The target was a pyridoxamine 5'-phosphate oxidase family protein from Haloglomus. Its site was a largely helical surface, bordered by loops and strands, where hydrophobic side chains lay among charged ones.

Target sequence: MPDRIGYRMVQDDVLALVREQGHGVLSLASGNRAYGVPISYGYDADGERFVLEFVSTADSKKRAFVADSTEVTLTIQDVQGPDTWRSAIATGTLHPLTEDDVSDRLAALFFSQATDIAKEARWTEFEGFQRDWYELRVTELSGRQATKEPVSR

Starting minibinder: MEEISAEEIKEELKKMFPEEALEHYDVFAKLYRKIIRLRNMEEEEKRERLKEIEEELRAYSKEPGNSDRAYGFLRFILKKIARRNGVKFK

The predicted pose of the binder on its target:
């Protein structure tokens, strides 16, 4: 009897899911408090990292939790129906990137993969919001799916 | 760091937005030329022209069929080009 729901994905399928979704939930911690943040991302396979764009006010709790977190997770899901779902969890550490650290090519990667879930974030830069770039350096990435092999697709 | 030339930006746009790449590139090229001309202007005029460039880009992003990802990338790249030419985006 398996000790987890779903079937473990092979790594190539996990990477495909990651590249296809472009968004997930980043789980942060401060002491024993947890904070989950929806976020858009790009995955840099060569660097084994996610590139994240945070949009927040200067005093937001999101920024405080990022500062306090040592290890974070990023949960990525694709749910198409009751028997058709995939999920991945990336574990790693967050590190700030300056605007100069985000090369033109890294930005192209991010904007080609990230979904429009943070649409308002791209537009609010001049209304009291800040854009901060981070990388999540991956130490573990695994995925699971609803069935061992999707039926005829 | 790794910069993308004007021609390479066209190729990146083709990868990102295959159906609309040429339209996006035309907007990029137009605004890029405007930014390069700012180098010879007084600071107050630079600020005024930059506001116009931002408004033009924002208007483009609101056109039917345009993706917020295209706007995000173009804004990011044009902002970096402006900074490389000594012009601050406000």
């Amino acid at each position: 009897m398996p000790d987890r729901i779903g079937y473990r994905m092979v790594q190539d399928d996990v990477l495909a899911l990651v590249r296809e979704q472009g968004h997930g939930v980043l789980s942060l911690a401060s002491g024993n408090r947890a904070y989950g943040v929806p976020i858009s991302y790009g995955y840099d396979a060569d660097g084994e990292r996610f590139v994240l764009e945070f949009v927040s006010t200067a005093d937001s709790k999101k920024r405080a939790f990022v500062a306090d977190s040592t290890e974070v997770t990023l949960t990525i899901q694709d749910v198409q129906g009751p028997d058709t779902w995939r999920s991945a969890i990336a574990t790693g550490t967050l590190h700030p990137l300056t605007e100069d650290d985000v090369s033109d090519r890294l930005a192209a990667l991010f904007f080609s993969q990230a979904t429009d879930i943070a649409k308002e974030a791209r537009w609010t830069e001049f209304e009291g919001f800040q854009r901060d770039w981070y990388e999540l350096r991956v130490t573990e990435l695994s995925g699971r799916q609803a069935t061992k092999e999707p039926v005829s697709r | 760091m790794e910069e993308i030339s004007a021609e390479e930006i066209k190729e990146e746009l083709k990868k990102m937005f295959p159906e609309e790449a040429l339209e996006h590139y035309d907007v990029f090229a137009k605004l890029y030329r405007k930014i390069i001309r700012l180098r010879n202007m007084e600071e107050e005029e630079k600020r005024e022209r930059l506001k116009e460039i931002e408004e033009e880009l924002r208007a483009y992003s609101k056109e039917p069929g345009n993706s917020d990802r295209a706007y995000g990338f173009l804004r990011f790249i044009l902002k970096k080009i402006a900074r490389r030419n000594g012009v601050k985006f406000k």

All structures and outcomes were computed, and none came from an assay. Residues numbered above 90 belong to the target, and the rest to the binder unless stated otherwise. Each candidate was built on the running best and discarded unless it improved on it.

## Candidate 1

In I4V+F76M+K90H, loop residue Ile4 had touched Asp104 and Arg105, Phe76 in helix 4 had rested against Val102, Ala107, Phe111 and Trp133, and Lys90 had lacked a steady partner. Compared with the starting design, this binder showed a large loss of predicted affinity. No reliable pose emerged, possibly because flexible methionine filled the hydrophobic patch less well than a ring.

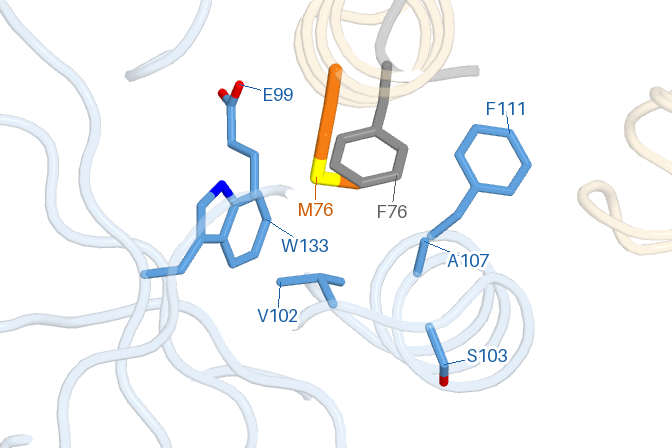
F76M near Val102, Ala107, Phe111 and Trp133, with the old side chain gray, the new orange and target residues blue. Dashes in these pictures mark polar contacts in a single prediction; the text follows the consensus of the predictions, so the two can differ.

## Candidate 2

M16F+G65R+K79R replaced Met16 of helix 1, which lay against Ala108, Phe111 and Ser112, the noncontacting loop residue Gly65, and Lys79 of helix 4, which paired with Glu99 and Glu125. Once these were made, the modelled interaction was greatly strengthened, and all three were carried forward.

The binder shifted, placing Phe16 on Ala108 and Leu109 and bringing Phe17 onto Ala108 and Phe111. Arg65 found no steady partner, and Arg79 sat near the like-charged Arg131. Aromatic coverage of the target helix was the likeliest benefit, although no substitution was tested alone.

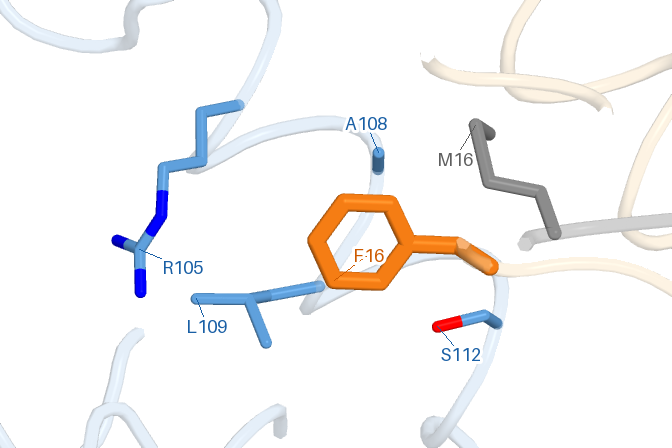
M16F beside Arg105, Ala108, Leu109 and Ser112, with the old binder laid onto the new pose.

## Candidate 3

E12K+R79F+R84F altered Glu12 in helix 1, which grazed Asp104, Arg105 and Ala108, along with Arg79, near Arg131, and Arg84, paired with Asp100. The combination was a major setback for predicted binding. The complex could not be placed reliably; phenylalanines probably suited the acidic edge of the site poorly.

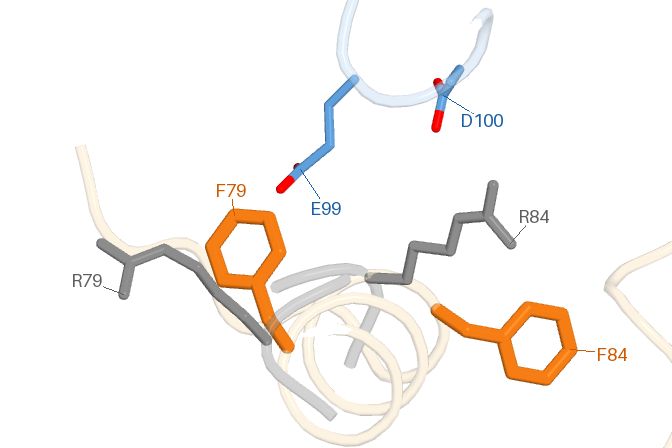
R79F and R84F near Glu99 and Asp100, laid onto the earlier pose.

## Candidate 4

I4L+F17N+G72S changed Ile4, on Asp104, loop residue Phe17, on Ala108, Phe111 and Ser112, and Gly72 of helix 4, which brushed Phe111. The variant's computed affinity sank far below the running best. In a shifted pose, Leu4 lost contact and Asn17 scarcely reached Phe111. Ser72 touched Phe111 and hydrogen-bonded to the target's Glu53 and Arg131, apparently too little to offset the lost hydrophobic packing.

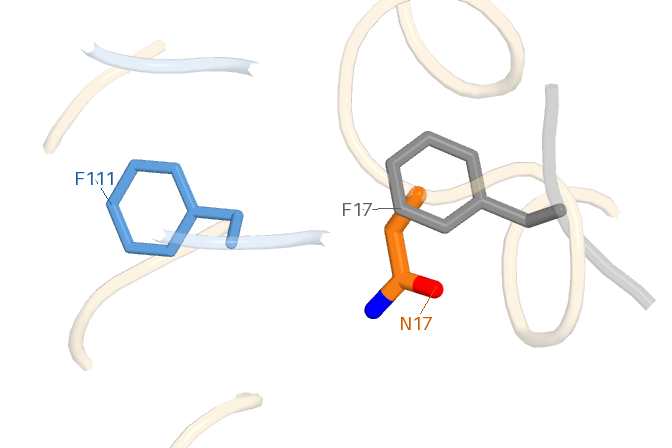
F17N beside Phe111, with the old binder laid onto the new pose.

## Candidate 5

E12Q+F16M+R84Y removed the marginal contacts of Glu12, the ring on Ala108 and Leu109, and the salt bridge to Asp100. Given these substitutions, the binder was expected to bind much worse. Gln12 touched Ala108, Met16 regained its original partners, and Tyr84 hydrogen-bonded to Asp100. Phe17 left Ala108 and Phe111, suggesting that a ring at 16 helped seat its neighbour.

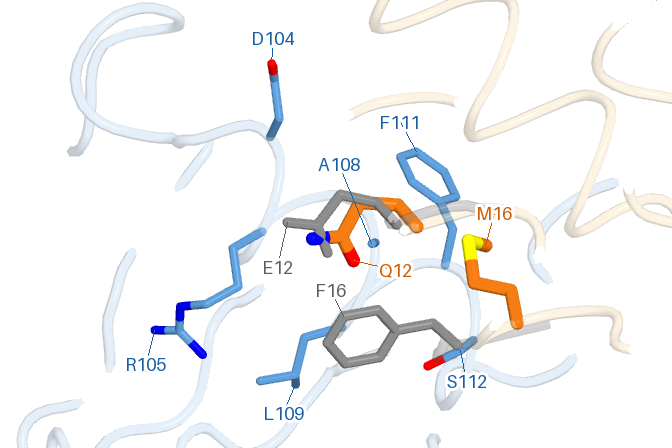
F16M and E12Q near Asp104, Arg105, Ala108, Leu109, Phe111 and Ser112.

## Candidate 6

A6L+F16Y+R69K involved the noncontacting Ala6 of helix 1, Phe16, on Ala108 and Leu109, and Arg69 of helix 4, which touched Phe111 and Ser112 and hydrogen-bonded to the backbone of Ser112 and Ala114. Against the running best, predicted affinity was essentially unchanged, so none was kept. Leu6 made no steady contact, Tyr16 retained the ring's partners and added Ser112, and Lys69 still bonded to Ser112. Conserving ring and charge evidently sufficed.

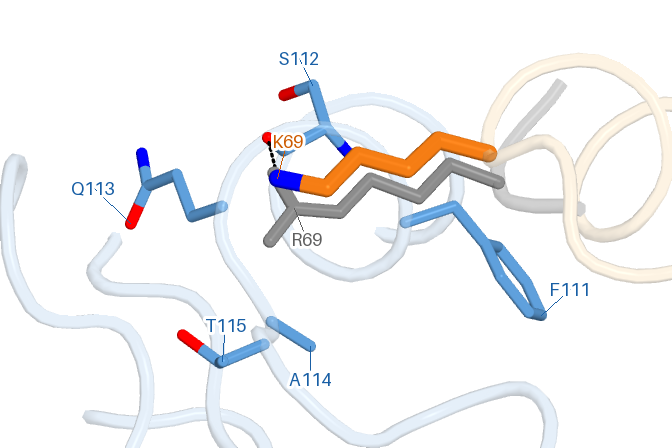
R69K near Phe111, Ser112, Gln113 and Ala114.

## Candidate 7

F16Y+F17P+R84Y replaced both rings lying along Ala108 and the arginine paired with Asp100. With these in place, the modelled interaction was severely undermined, and no dependable pose remained. Since Tyr16 had been tolerated, suspicion fell on the lost salt bridge or on proline, which removes a ring and constrains the backbone.

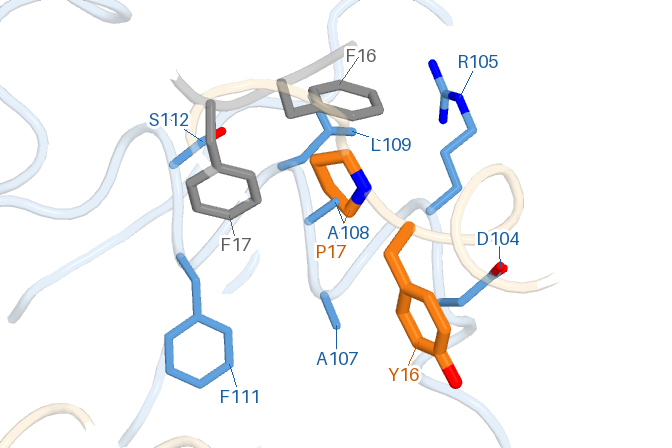
F16Y and F17P near Ala108, Leu109, Phe111 and Ser112, laid onto the earlier pose.

## Candidate 8

F73Q+F76L+K80I lay within helix 4. Phe73 had covered Ala107, Ala108 and Phe111, Phe76 had occupied the patch around Trp133, and Lys80 had hydrogen-bonded to the Val102 backbone. The set was a severe setback for computed binding, and the binder's position became uncertain. Polar glutamine and smaller leucine probably covered the hydrophobic surface poorly, and isoleucine's side chain cannot donate a hydrogen bond.

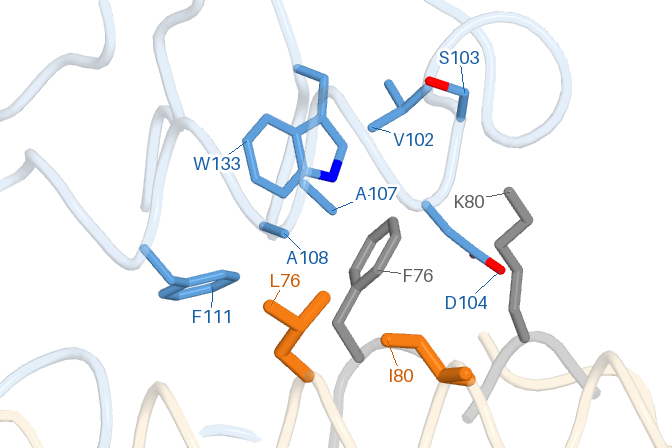
F76L and K80I near Val102, Asp104, Ala107, Phe111 and Trp133.

## Candidate 9

E12Y+F73I+R83Q changed the lightly engaged Glu12, Phe73, on Ala107, Ala108 and Phe111, and Arg83 of helix 4, paired with Glu99. Predicted affinity fell far below the running best. The binder moved, and Tyr12 hydrogen-bonded to Asp104, but Ile73 kept only Phe111 and Gln83 hardly reached Glu99. Reduced packing and the missing salt bridge may both have mattered.

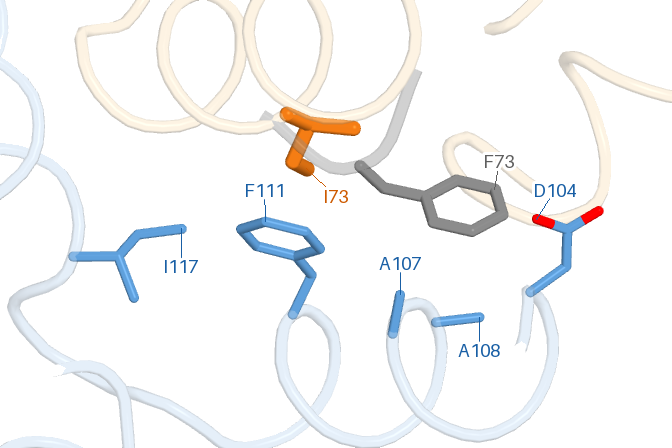
F73I near Ala107, Ala108 and Phe111.

## Candidate 10

F17Y+F76L+K80R altered the rings flanking Phe111 and the lysine bonded to Val102. So modified, the binder was expected to bind far more weakly. No credible pose was obtained. Even these conservative exchanges may have disturbed a close fit, with the loss of the Phe76 ring a recurring suspect.

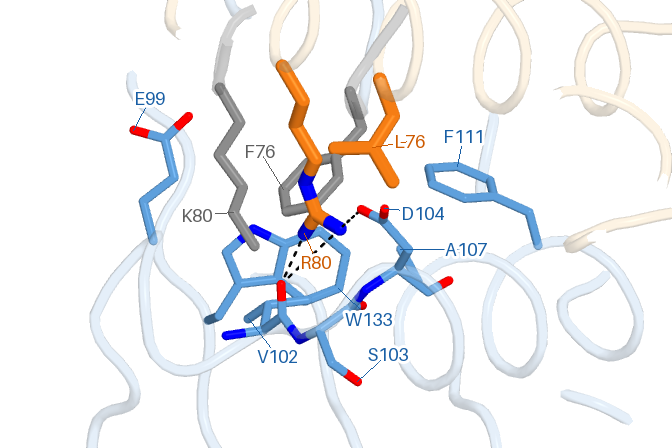
F76L and K80R near Glu99, Val102, Ala107, Phe111 and Trp133.

## Candidate 11

F16E+F17W+I77L replaced the paired rings on Ala108 and Ile77 of helix 4, which touched Asp104. Relative to the running best, this binder showed a steep loss of modelled affinity. Leu77 kept its partner, but Glu16 lay against Arg105 and Trp17 had no steady contact. Charge at 16 and extra bulk at 17 presumably suited the nonpolar surface poorly.

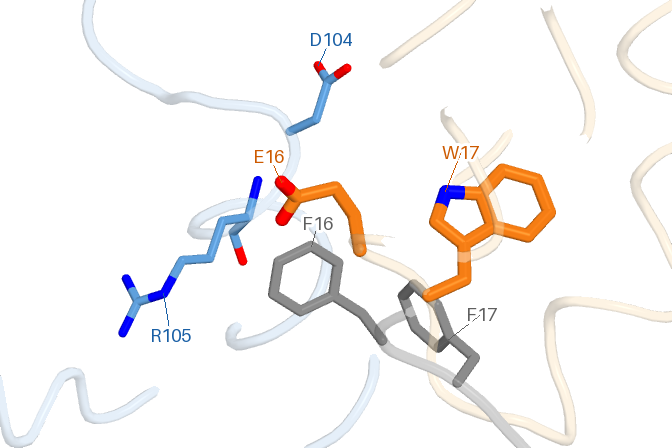
F16E and F17W near Asp104 and Arg105, with the old binder laid onto the new pose.

## Candidate 12

F16M+F73M+R83M exchanged two rings bordering Ala108 and the arginine paired with Glu99. After these substitutions, the predicted interaction was greatly weakened. The pose was unresolved, but methionine offers neither a flat face nor a charge, which could explain the loss.

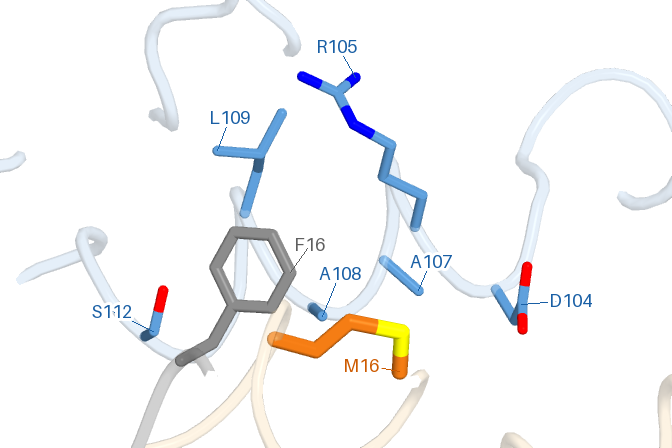
F16M near Arg105, Ala108, Leu109 and Ser112, laid onto the earlier pose.

## Candidate 13

F16Y+S67D+F73H changed Phe16, on Ala108 and Leu109, the noncontacting loop residue Ser67, and Phe73, on Ala107, Ala108 and Phe111. Together they were a large setback for predicted binding, leaving no trustworthy pose. Polar histidine on a hydrophobic surface was a plausible cause, though Asp67 could not be excluded.

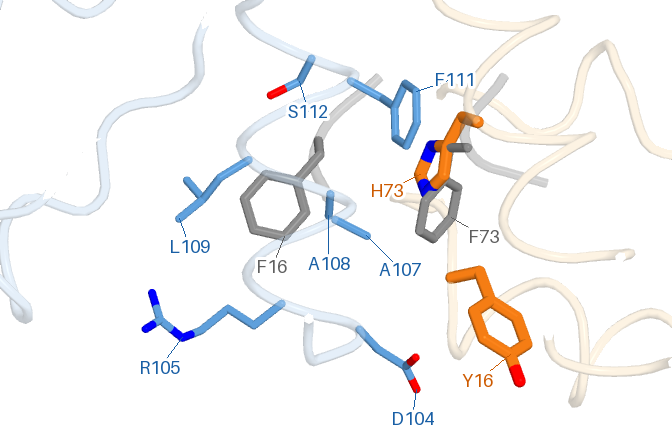
F73H and F16Y near Ala107, Ala108, Leu109 and Phe111.

## Candidate 14

A6L+L50F+E54L changed Ala6 and two residues of helix 3, Leu50 and Glu54, none with a steady target contact. The variant's computed affinity rose above the running best, and all three were carried forward.

Phe50 and the neighbouring Lys51 met Phe126, while Leu54 lay against Glu125. Leu6 remained unengaged, so the gain probably came from helix 3, through aromatic packing, removal of a negative charge near Glu125, or both.

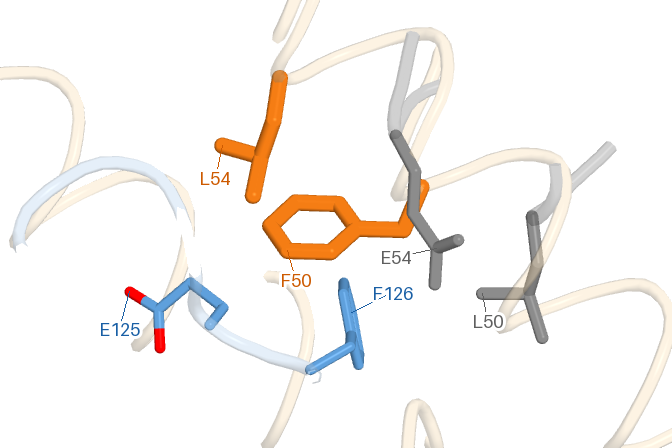
E54L and L50F beside Glu125 and Phe126, with the old binder laid onto the new pose.

## Candidate 15

F16G+R69Y+K80N replaced Phe16, now spanning Arg105, Ala108, Leu109 and Ser112, Arg69, bonded to the backbone of Ser112 and Gln113, and Lys80, which engaged Val102 and Asp104. With these, the binder was expected to bind much worse. No convincing pose formed, plausibly because a packing ring and two long, cationic hydrogen-bond donors vanished together.

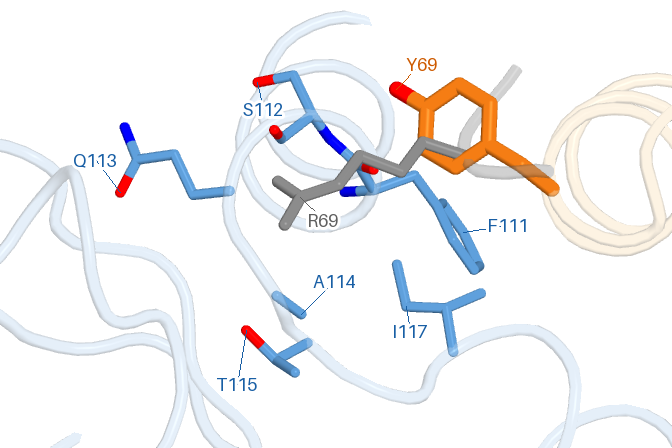
R69Y near Phe111, Ser112, Gln113 and Ala114.

## Candidate 16

E8N+F73H+K90N altered Glu8 of helix 1, near the like-charged Asp104, Phe73, on Ala107, Ala108 and Phe111, and terminal Lys90, which grazed Glu125 and Phe126. Compared with the running best, predicted affinity dropped sharply. Asn8 was unengaged, Asn90 made a backbone hydrogen bond with Glu125, and His73 retained the ring's partners, although Phe17 left Ala108. The contacts did not fully explain the loss; burying a polar ring may have been costly.

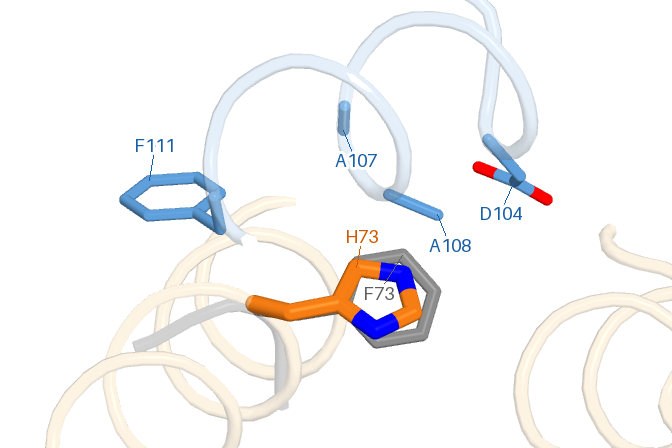
F73H near Ala107, Ala108 and Phe111.

## The final design

Candidate 14 was the best overall, carrying A6L+M16F+L50F+E54L+G65R+K79R. It had a confidently modelled interface and was predicted to bind far better than the starting design.

Final sequence: MEEISLEEIKEELKKFFPEEALEHYDVFAKLYRKIIRLRNMEEEEKRERFKEILEELRAYSKEPRNSDRAYGFLRFILRKIARRNGVKFK

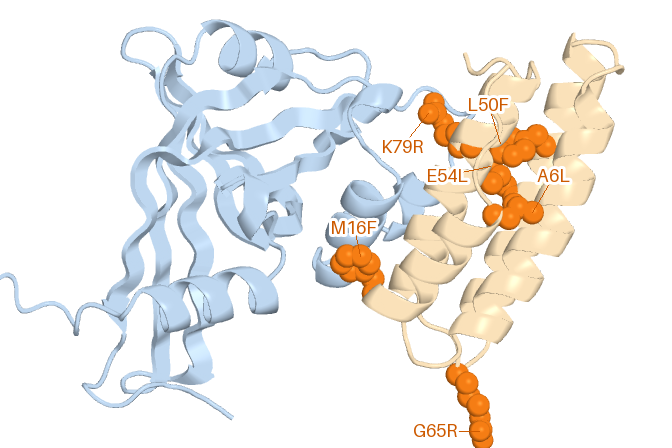
The final complex, with the target pale blue, the binder pale orange and side chains differing from the start as orange spheres.

Although substitutions were always tested in groups, the predictions favored aromatic coverage of the target surface from Val102 to Ser112 and Trp133: phenylalanine at binder positions 17, 73 and 76, and phenylalanine or tyrosine at 16. They also favored Phe50 and Leu54 against Phe126 and Glu125.

Around this core, they favored long, positive side chains: arginine or lysine at 69 for the Ser112 backbone, Lys80 for Val102 and Asp104, and arginines at 79, 83 and 84 for Glu99, Asp100 and Glu125. The changes to avoid, on these predictions, were neutralizing that rim and exchanging the core rings for smaller, flexible or strongly polar residues, or for tryptophan at 17.